Engineer: The target is a Sigma-70 family RNA polymerase sigma factor from Donghicola.

Target sequence: MTTEFLEHDIAALLRRICGRDRSALKQLHKARGDRLYSILLHMLEDKDCAELAYLELMPRIWREAKSFDPTVCSSEHWLQTRARLLAIEILREECGDQPFYGKNIGWDADPHLNAKEQQLRHYQVGRLNLALRGLPVRAAEMIVARFVYGISLEDLASLYNSTVSAVRKDIATAGSNLRDTLMEAQAA

Starting minibinder sequence: MYSKYSAVDLIQVGVYGEIAFEAGQKEYSEKFFEAYDIMFRLYTGNSKDPEADNKKAKALIRKLKKMIPKDNSGLKFALSELDSLLKN

Modelled complex:
């Protein structure tokens, strides 16, 4: 075991993983495991589920490291996206026909808001959730995954067994309806 | 972890970028998402230099203002919303 700490060059660890260097995977776990686990725990909201997901995440990174392209995104973004994608897959399986995001996007509150501001925030989140329910379920999921969880168009195409072009079209069509619904509610 | 208010803003602003792409404004949409990605990095705590990133995003927004086709109020609104997210 090297005593060298590689906290600044996660991209180099991913390249070594492509070369089938198992010590690089162990170093990646040491360098970023806590962060990746925290992402899984936050999205899954279940400690046992997050622990099982983390055990699956490491083999997935091992198999998928070839897909990391440093000209497209940072290594930090790629890693966090791997974790978020796995959490979404688990949630989609758990939620059946219901959208995966219903458990997660309705939670967050800003502690700096006063009571009136928090009531307005709750109302706005409720309006968003209602507007999303008016869309085809998979299109609503794509919008949330892309814009709340930062999932790339390529990863979305893979996740939904589709193409980037089809995903973009679905997002734009559903997004136009969502925008119109939210603007009409504000005017009312 | 996002506030509930932030999720509404992220979705609304991002949707405009995709609508622009599908409407044929590809150069605008690409630069819009360049600025959006910086904003997302700042918002999620993944920026290594938040001051430099904020300056870069603001410079992109100024360039985007010059690219908006006349009579496209939707693109103007989306850009002002993106700009407002950088000021919080």
């Amino acid at each position: 075991m090297t005593t060298e700490f590689l906290e600044h060059d996660i991209a180099a660890l991913l390249r070594r993983i492509c070369g089938r260097d198992r010590s690089a995977l162990k170093q990646l776990h040491k360098a970023r495991g806590d962060r990746l686990y925290s992402i899984l725990l936050h999205m899954l909201e279940d400690k046992d589920c997050a622990e099982l997901a983390y055990l699956e995440l490491m083999p997935r990174i091992w198999r998928e490291a070839k897909s990391f392209d440093p000209t497209v995104c940072s290594s930090e973004h790629w890693l966090q996206t791997r974790a978020r994608l796995l959490a979404i897959e688990i949630l989609r399986e758990e939620c059946g026909d219901q959208p995966f995001y219903g458990k997660n996007i309705g939670w967050d509150a800003d502690p700096h808001l006063n009571a009136k501001e928090q009531q307005l925030r709750h109302y706005q989140v409720g309006r968003l959730n209602l507007a999303l329910r008016g869309l085809p379920v998979r299109a609503a999921e794509m919008i949330v995954a892309r814009f709340v969880y930062g999932i790339s168009l390529e990863d979305l195409a893979s996740l939904y067994n589709s193409t980037v072009s089809a995903v973009r079209k679905d997002i734009a069509t559903a997004g136009s309806n969502l925008r119109d619904t939210l603007m009409e509610a504000q005017a009312a | 972890m996002y506030s509930k208010y932030s999720a509404v803003d992220l979705i609304q602003v991002g949707v405009y970028g995709e609508i622009a792409f599908e409407a044929g404004q590809k150069e605008y949409s690409e630069k819009f998402f360049e600025a959006y990605d910086i904003m997302f990095r700042l918002y999620t705590g993944n920026s290594k230099d938040p001051e430099a990133d904020n300056k870069k995003a603001k410079a992109l927004i100024r360039k985007l203002k010059k690219m908006i086709p006349k009579d496209n109020s939707g693109l103007k609104f989306a850009l002002s919303e993106l700009d407002s997210l950088l000021k919080n």

All structures and binding effects here are computed rather than measured.

What does S3E/F21L/N46T do to the binder?

Analyst: Binder Ser3 grazes target Asp108, Phe21 rests against target Arg168, and loop residue Asn46 hydrogen-bonds to target Gln80. With these changes, predicted binding is weaker. Leu21 keeps its contact, and Thr46 meets target Ser74, Glu76, His77 and Gln80, so the contacts don't explain the loss.

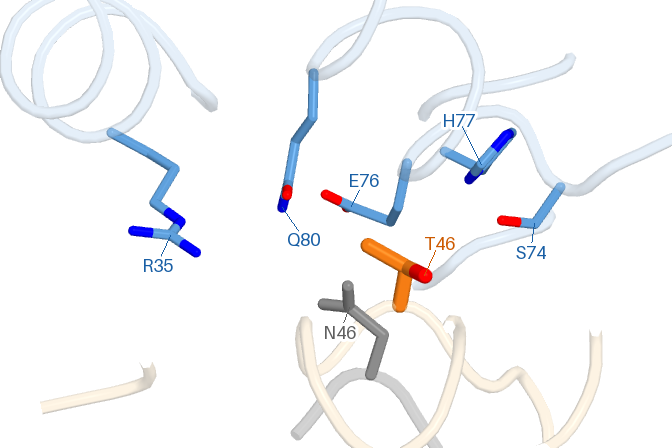
N46T, with the old side chain gray, the new one orange, and target residues including Ser74 and Gln80 blue. In every panel, a dashed line is a polar contact in that particular model; a bond that most other predictions lack is treated as absent in the text.

Engineer: What about M1Q/L10I/E18Q?

Analyst: Binder Met1 has no lasting contact. In helix 1, Leu10 brushes target Phe147, and Glu18 forms salt bridges with target Arg146 and Arg168. This variant is a far poorer predicted binder, with no reliable placement. Removing the negative charge between the arginines is a plausible cause, though it isn't isolated.

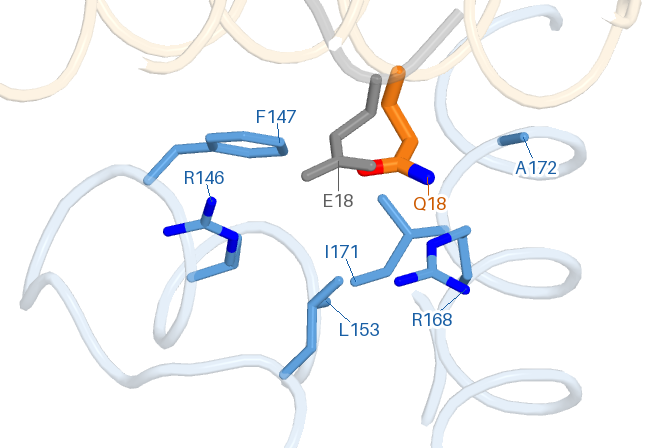
E18Q beside target Arg146, Arg168 and Ile171.

Engineer: And Y5E/E22F/N46R?

Analyst: Binder Tyr5, in a loop, leans on target Arg121, Glu22 on target Lys169 and Ala172, and Asn46 bonds to target Gln80. Predicted binding is much weaker. The pose becomes uncertain, and any of these changes could be responsible.

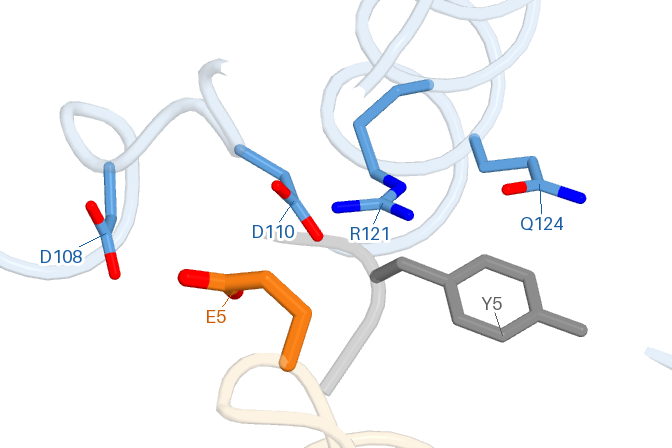
Y5E overlaid on the parent's pose, near target Arg121 and Gln124.

Engineer: How does G14D fare alone?

Analyst: Binder Gly14, in helix 1, lies just within reach of target Phe147. Aspartate makes predicted binding far weaker, and no dependable pose emerges. There is probably too little room for a charged side chain beside that ring.

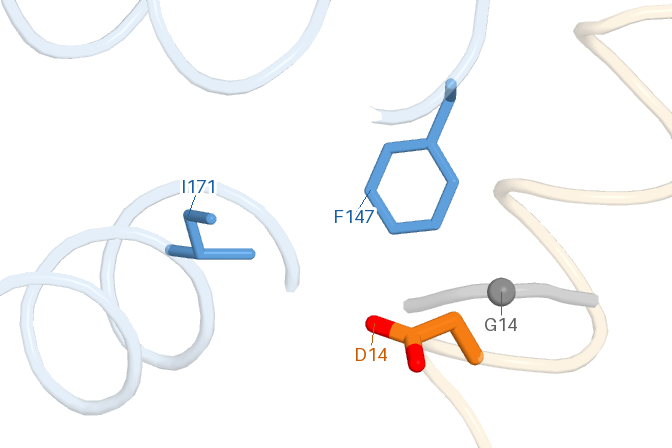
G14D with target Phe147 and Ile171.

Engineer: What happens with Y5E/I19V/S29D?

Analyst: Binder Tyr5 contacts target Arg121, Ile19 lies against target Ser176 and Arg179, and Ser29 in helix 2 skims target Arg168. The result is a much poorer predicted binder that cannot be placed reliably. Y5E recurs, which casts suspicion on it, but trimming Ile19 could also cost packing.

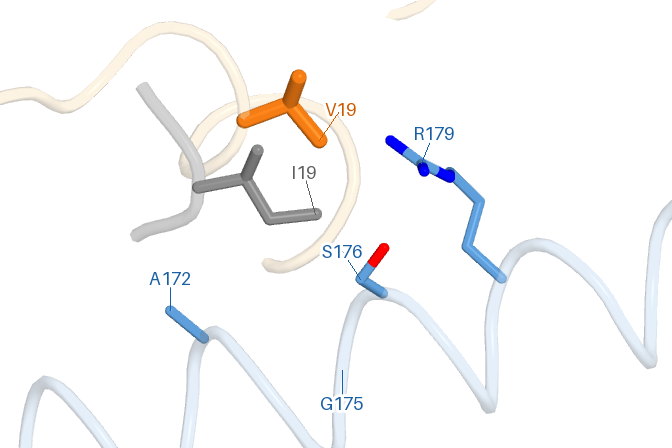
I19V overlaid on the parent's pose, by target Ser176 and Arg179.

Engineer: And Y5N/V15Q/I19P?

Analyst: Besides binder Tyr5 and Ile19, this alters Val15, which fits against target Phe147 and Gly175. Predicted binding is far weaker, with no trustworthy pose. Glutamine puts a polar group in a hydrophobic contact, and proline may disrupt helix 1, but their effects can't be separated from Y5N.

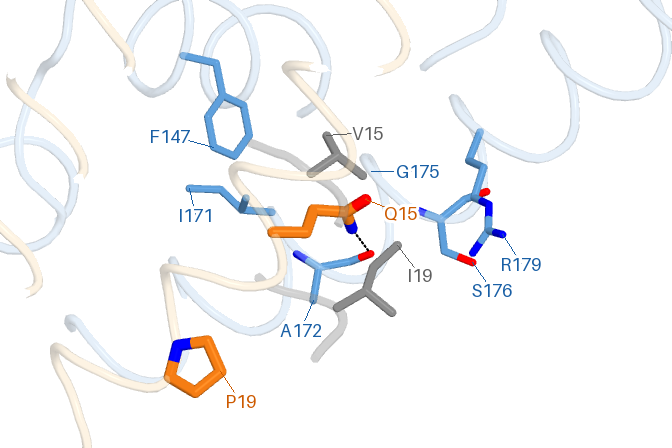
V15Q and I19P facing target Phe147, Gly175, Ser176 and Arg179.

Engineer: What does F21E/L82A/D83N do?

Analyst: Binder Phe21 sits against target Arg168, while Leu82 and Asp83 in helix 4 have no consistent target contact. This is a better predicted binder and becomes the parent sequence. Glu21 only grazes that arginine, Ala82 and Asn83 stay clear, and binder Lys4 gains contact with target Leu113 and a salt bridge to target Glu117. Charge attraction at Glu21 may help, but no single change can take the credit.

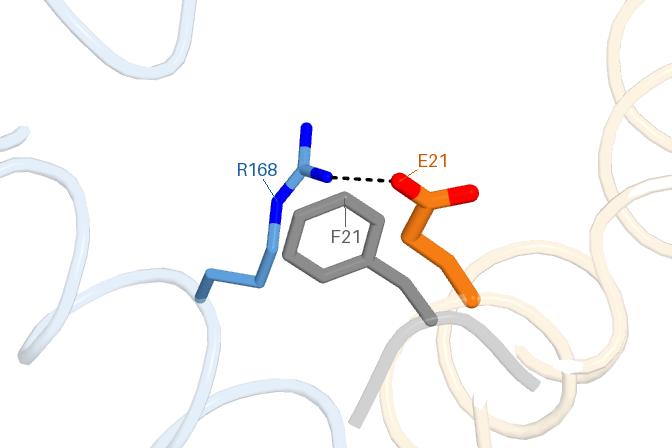
F21E next to target Arg168.

Engineer: On that parent, what about Y36F/Y43L/S73H?

Analyst: Binder Tyr36, in helix 2, presses against target Phe147 and hydrogen-bonds to its backbone. Tyr43 and Ser73 lightly touch target Val148 and Met183, respectively. Predicted binding becomes much weaker. Phe36 keeps the packing but lacks the hydroxyl for that bond, and Leu43 and His73 make no lasting contact. The missing bond may account for part of the loss.

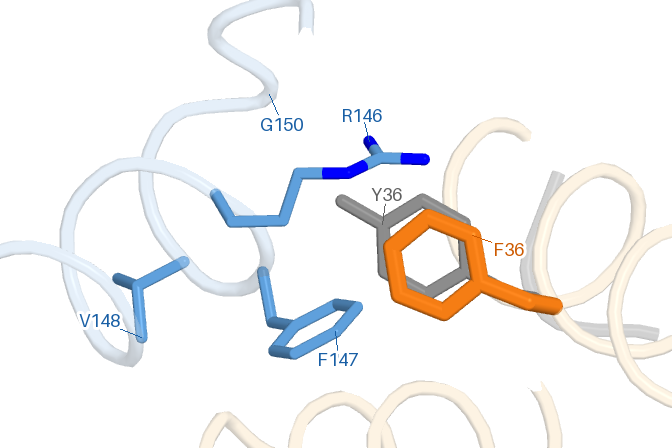
Y36F against target Phe147 and Gly150.

Engineer: How about E22W/Y36V/L85I?

Analyst: Binder Glu22 touches target Ala172, Tyr36 holds target Phe147, and Leu85 brushes target Leu120 and Gln124. The variant is a poorer predicted binder. Trp22 adds contact with target Lys169, but Ile85 sits clear, and Val36 loses the hydrogen bond and most of the packing, which may outweigh that gain.

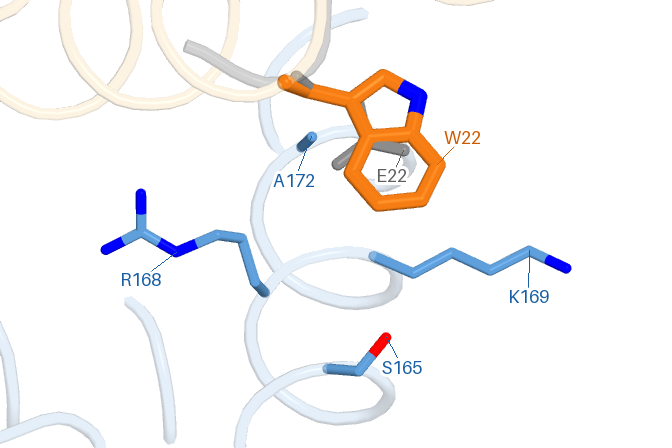
E22W near target Lys169 and Ala172.

Engineer: What does Y5F do by itself?

Analyst: In this parent, binder Tyr5 only skims target Arg121. Predicted binding is about the same. Phe5 makes a backbone hydrogen bond with that arginine, so the hydroxyl seems dispensable. The change isn't carried forward.

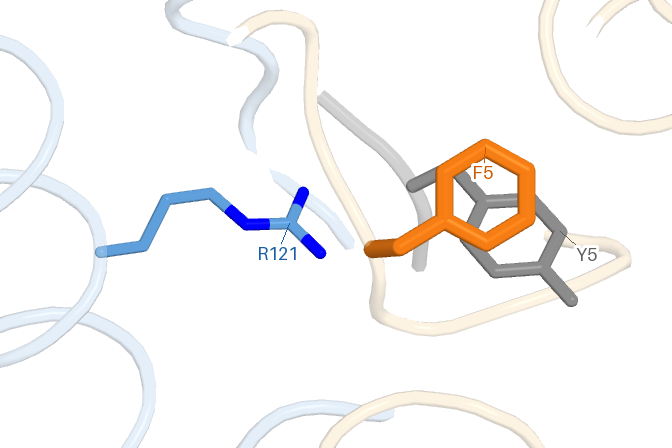
Y5F beside target Arg121.

Engineer: And S3T/K4R/E18D?

Analyst: Binder Ser3 grazes target Asp110, Lys4 engages target Leu113, Glu117 and Arg121, and Glu18 bridges target Arg146 and Arg168. Predicted binding is essentially unchanged, so the parent sequence stays. Arg4 keeps the salt bridge to target Glu117, while the shorter Asp18 holds only target Arg146. Retaining the charges may be enough here.

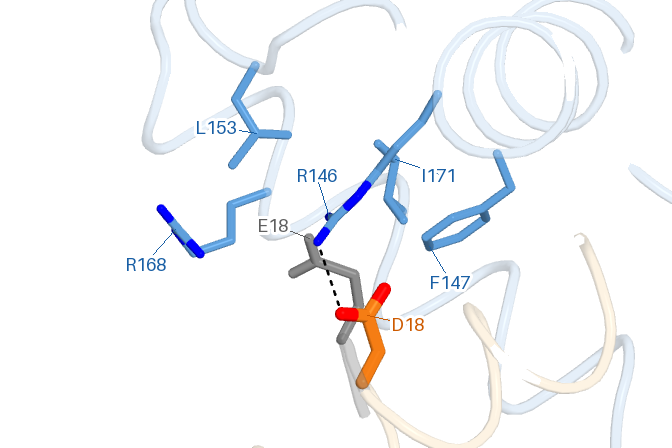
E18D with target Arg146, Phe147 and Arg168.

Engineer: What about S6G?

Analyst: Binder Ser6, in the N-terminal loop, rests on target Arg121. The variant is a comparable predicted binder and isn't kept. Gly6 hardly reaches the arginine, and binder Lys4 lets go of target Leu113 and Glu117, suggesting that these loop contacts contribute little.

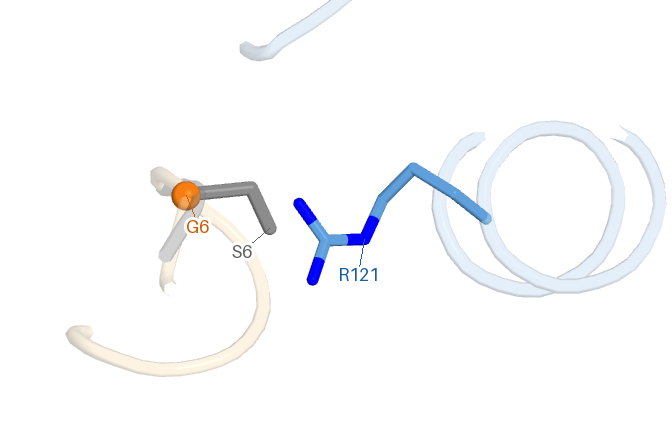
S6G near target Arg121.

Engineer: How does Y36M fare?

Analyst: Binder Tyr36 offers target Phe147 both a packing surface and a hydrogen bond. With methionine, predicted binding is weaker. Met36 still nestles against it but cannot donate the bond, which is the likely cost. Binder Lys4 also loses contacts, though the same loss is tolerated with S6G.

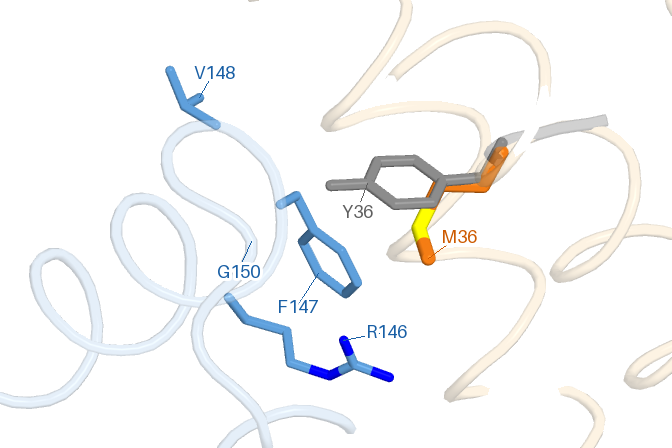
Y36M beside target Phe147 and Gly150.

Engineer: And Y36W?

Analyst: This replaces the same tyrosine at target Phe147. Predicted binding is stronger, and the variant becomes the parent sequence. Trp36 keeps the bond to the target backbone and extends its packing to target His77 and Gly150, although binder Lys4 again loses contacts. The indole probably suits this site because it combines an NH donor with a broader ring.

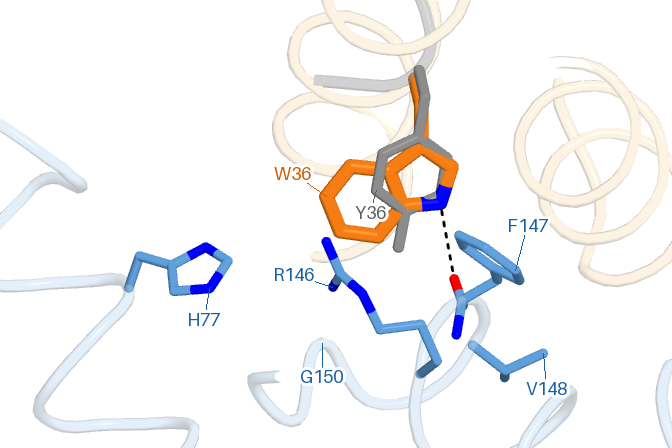
Y36W among target His77, Phe147 and Gly150.

Engineer: From there, what does E18D/T44D/E81H do?

Analyst: Binder Glu18 now pairs with target Arg168 and lies against target Phe147 and Ile171. Thr44 has a backbone hydrogen bond with target Arg35, and Glu81 brushes target Arg127 and Gln186. This is a poorer predicted binder, despite links from Asp18 to target Arg146, Asp44 to target Arg84, and His81 to target Gln124. Binder positions 18 and 21 both lose their salt bridges to target Arg168, which may matter. Since E18D is tolerated in an earlier combination, the other changes may be responsible instead.

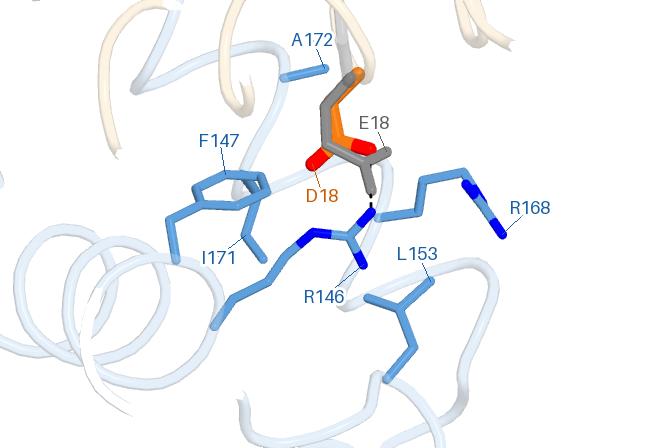
E18D amid target Arg146, Arg168 and Ile171.

Engineer: What about S80P?

Analyst: Binder Ser80, in helix 4, has no regular partner on the target. Predicted binding holds about level, and the parent sequence stays. Pro80 has no partner either, which probably explains the indifference.

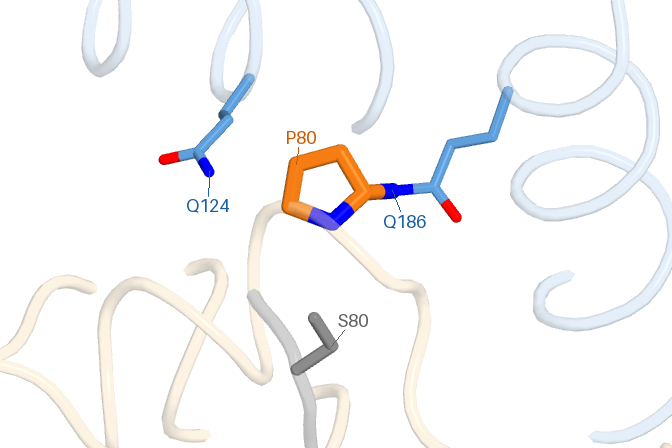
S80P with the parent overlaid on the variant's pose, showing target Gln124 and Gln186.

Engineer: And Y5F/Q12F/S80P?

Analyst: Binder Tyr5 grazes target Arg121, Gln12 in helix 1 grazes target Leu182, and Ser80 sits clear. The variant is an equivalent predicted binder and isn't adopted. Phe12 settles against that leucine, while Phe5 and Pro80 make no lasting contact. The extra hydrophobic packing brings no evident benefit in this combination.

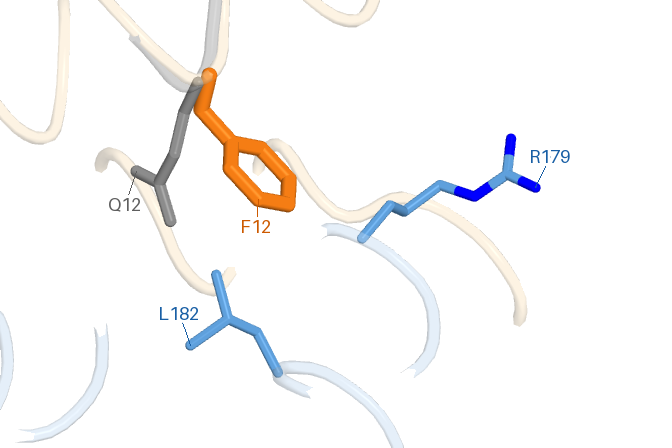
Q12F by target Arg179 and Leu182.

Engineer: Which design comes out best overall?

Analyst: The one carrying F21E/Y36W/L82A/D83N. It is a far better predicted binder than the starting sequence, and its interface is modelled with confidence.

Final sequence: MYSKYSAVDLIQVGVYGEIAEEAGQKEYSEKFFEAWDIMFRLYTGNSKDPEADNKKAKALIRKLKKMIPKDNSGLKFALSEANSLLKN

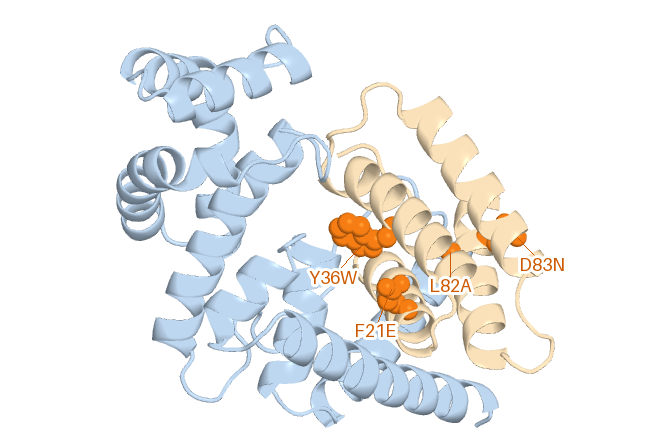
The final complex, with the target pale blue, the binder pale orange, and side chains that differ from the start as orange spheres.

Engineer: What does this target want from a binder?

Analyst: The predictions favor a hydrophobic centre with charged edges. On binder helix 1, Val8, Ile11 and Val15 cover the target patch formed by Leu128, Ile143, Phe147 and Val148, while binder Tyr16 and Ile19 lie along target Arg179. Binder position 14 appears to need a tiny residue, and position 18 an acid facing the target's arginines. In the final model, binder Glu18 and Glu21 both pair with target Arg168.

On helix 2, the clearest preference is at binder position 36, for an aromatic side chain that can donate a hydrogen bond to the backbone of target Phe147, with tryptophan ahead of tyrosine. Binder Phe40 and Tyr43 extend that surface over target Val148 to Gly150.

The predictions disfavor aspartate at binder position 14 and losing the donor at 36. Less certainly, because the changes come in combinations, they disfavor neutralizing Glu18, making positions 5 or 15 strongly polar, and putting proline in helix 1. Added contacts at the edges do not by themselves ensure stronger predicted binding.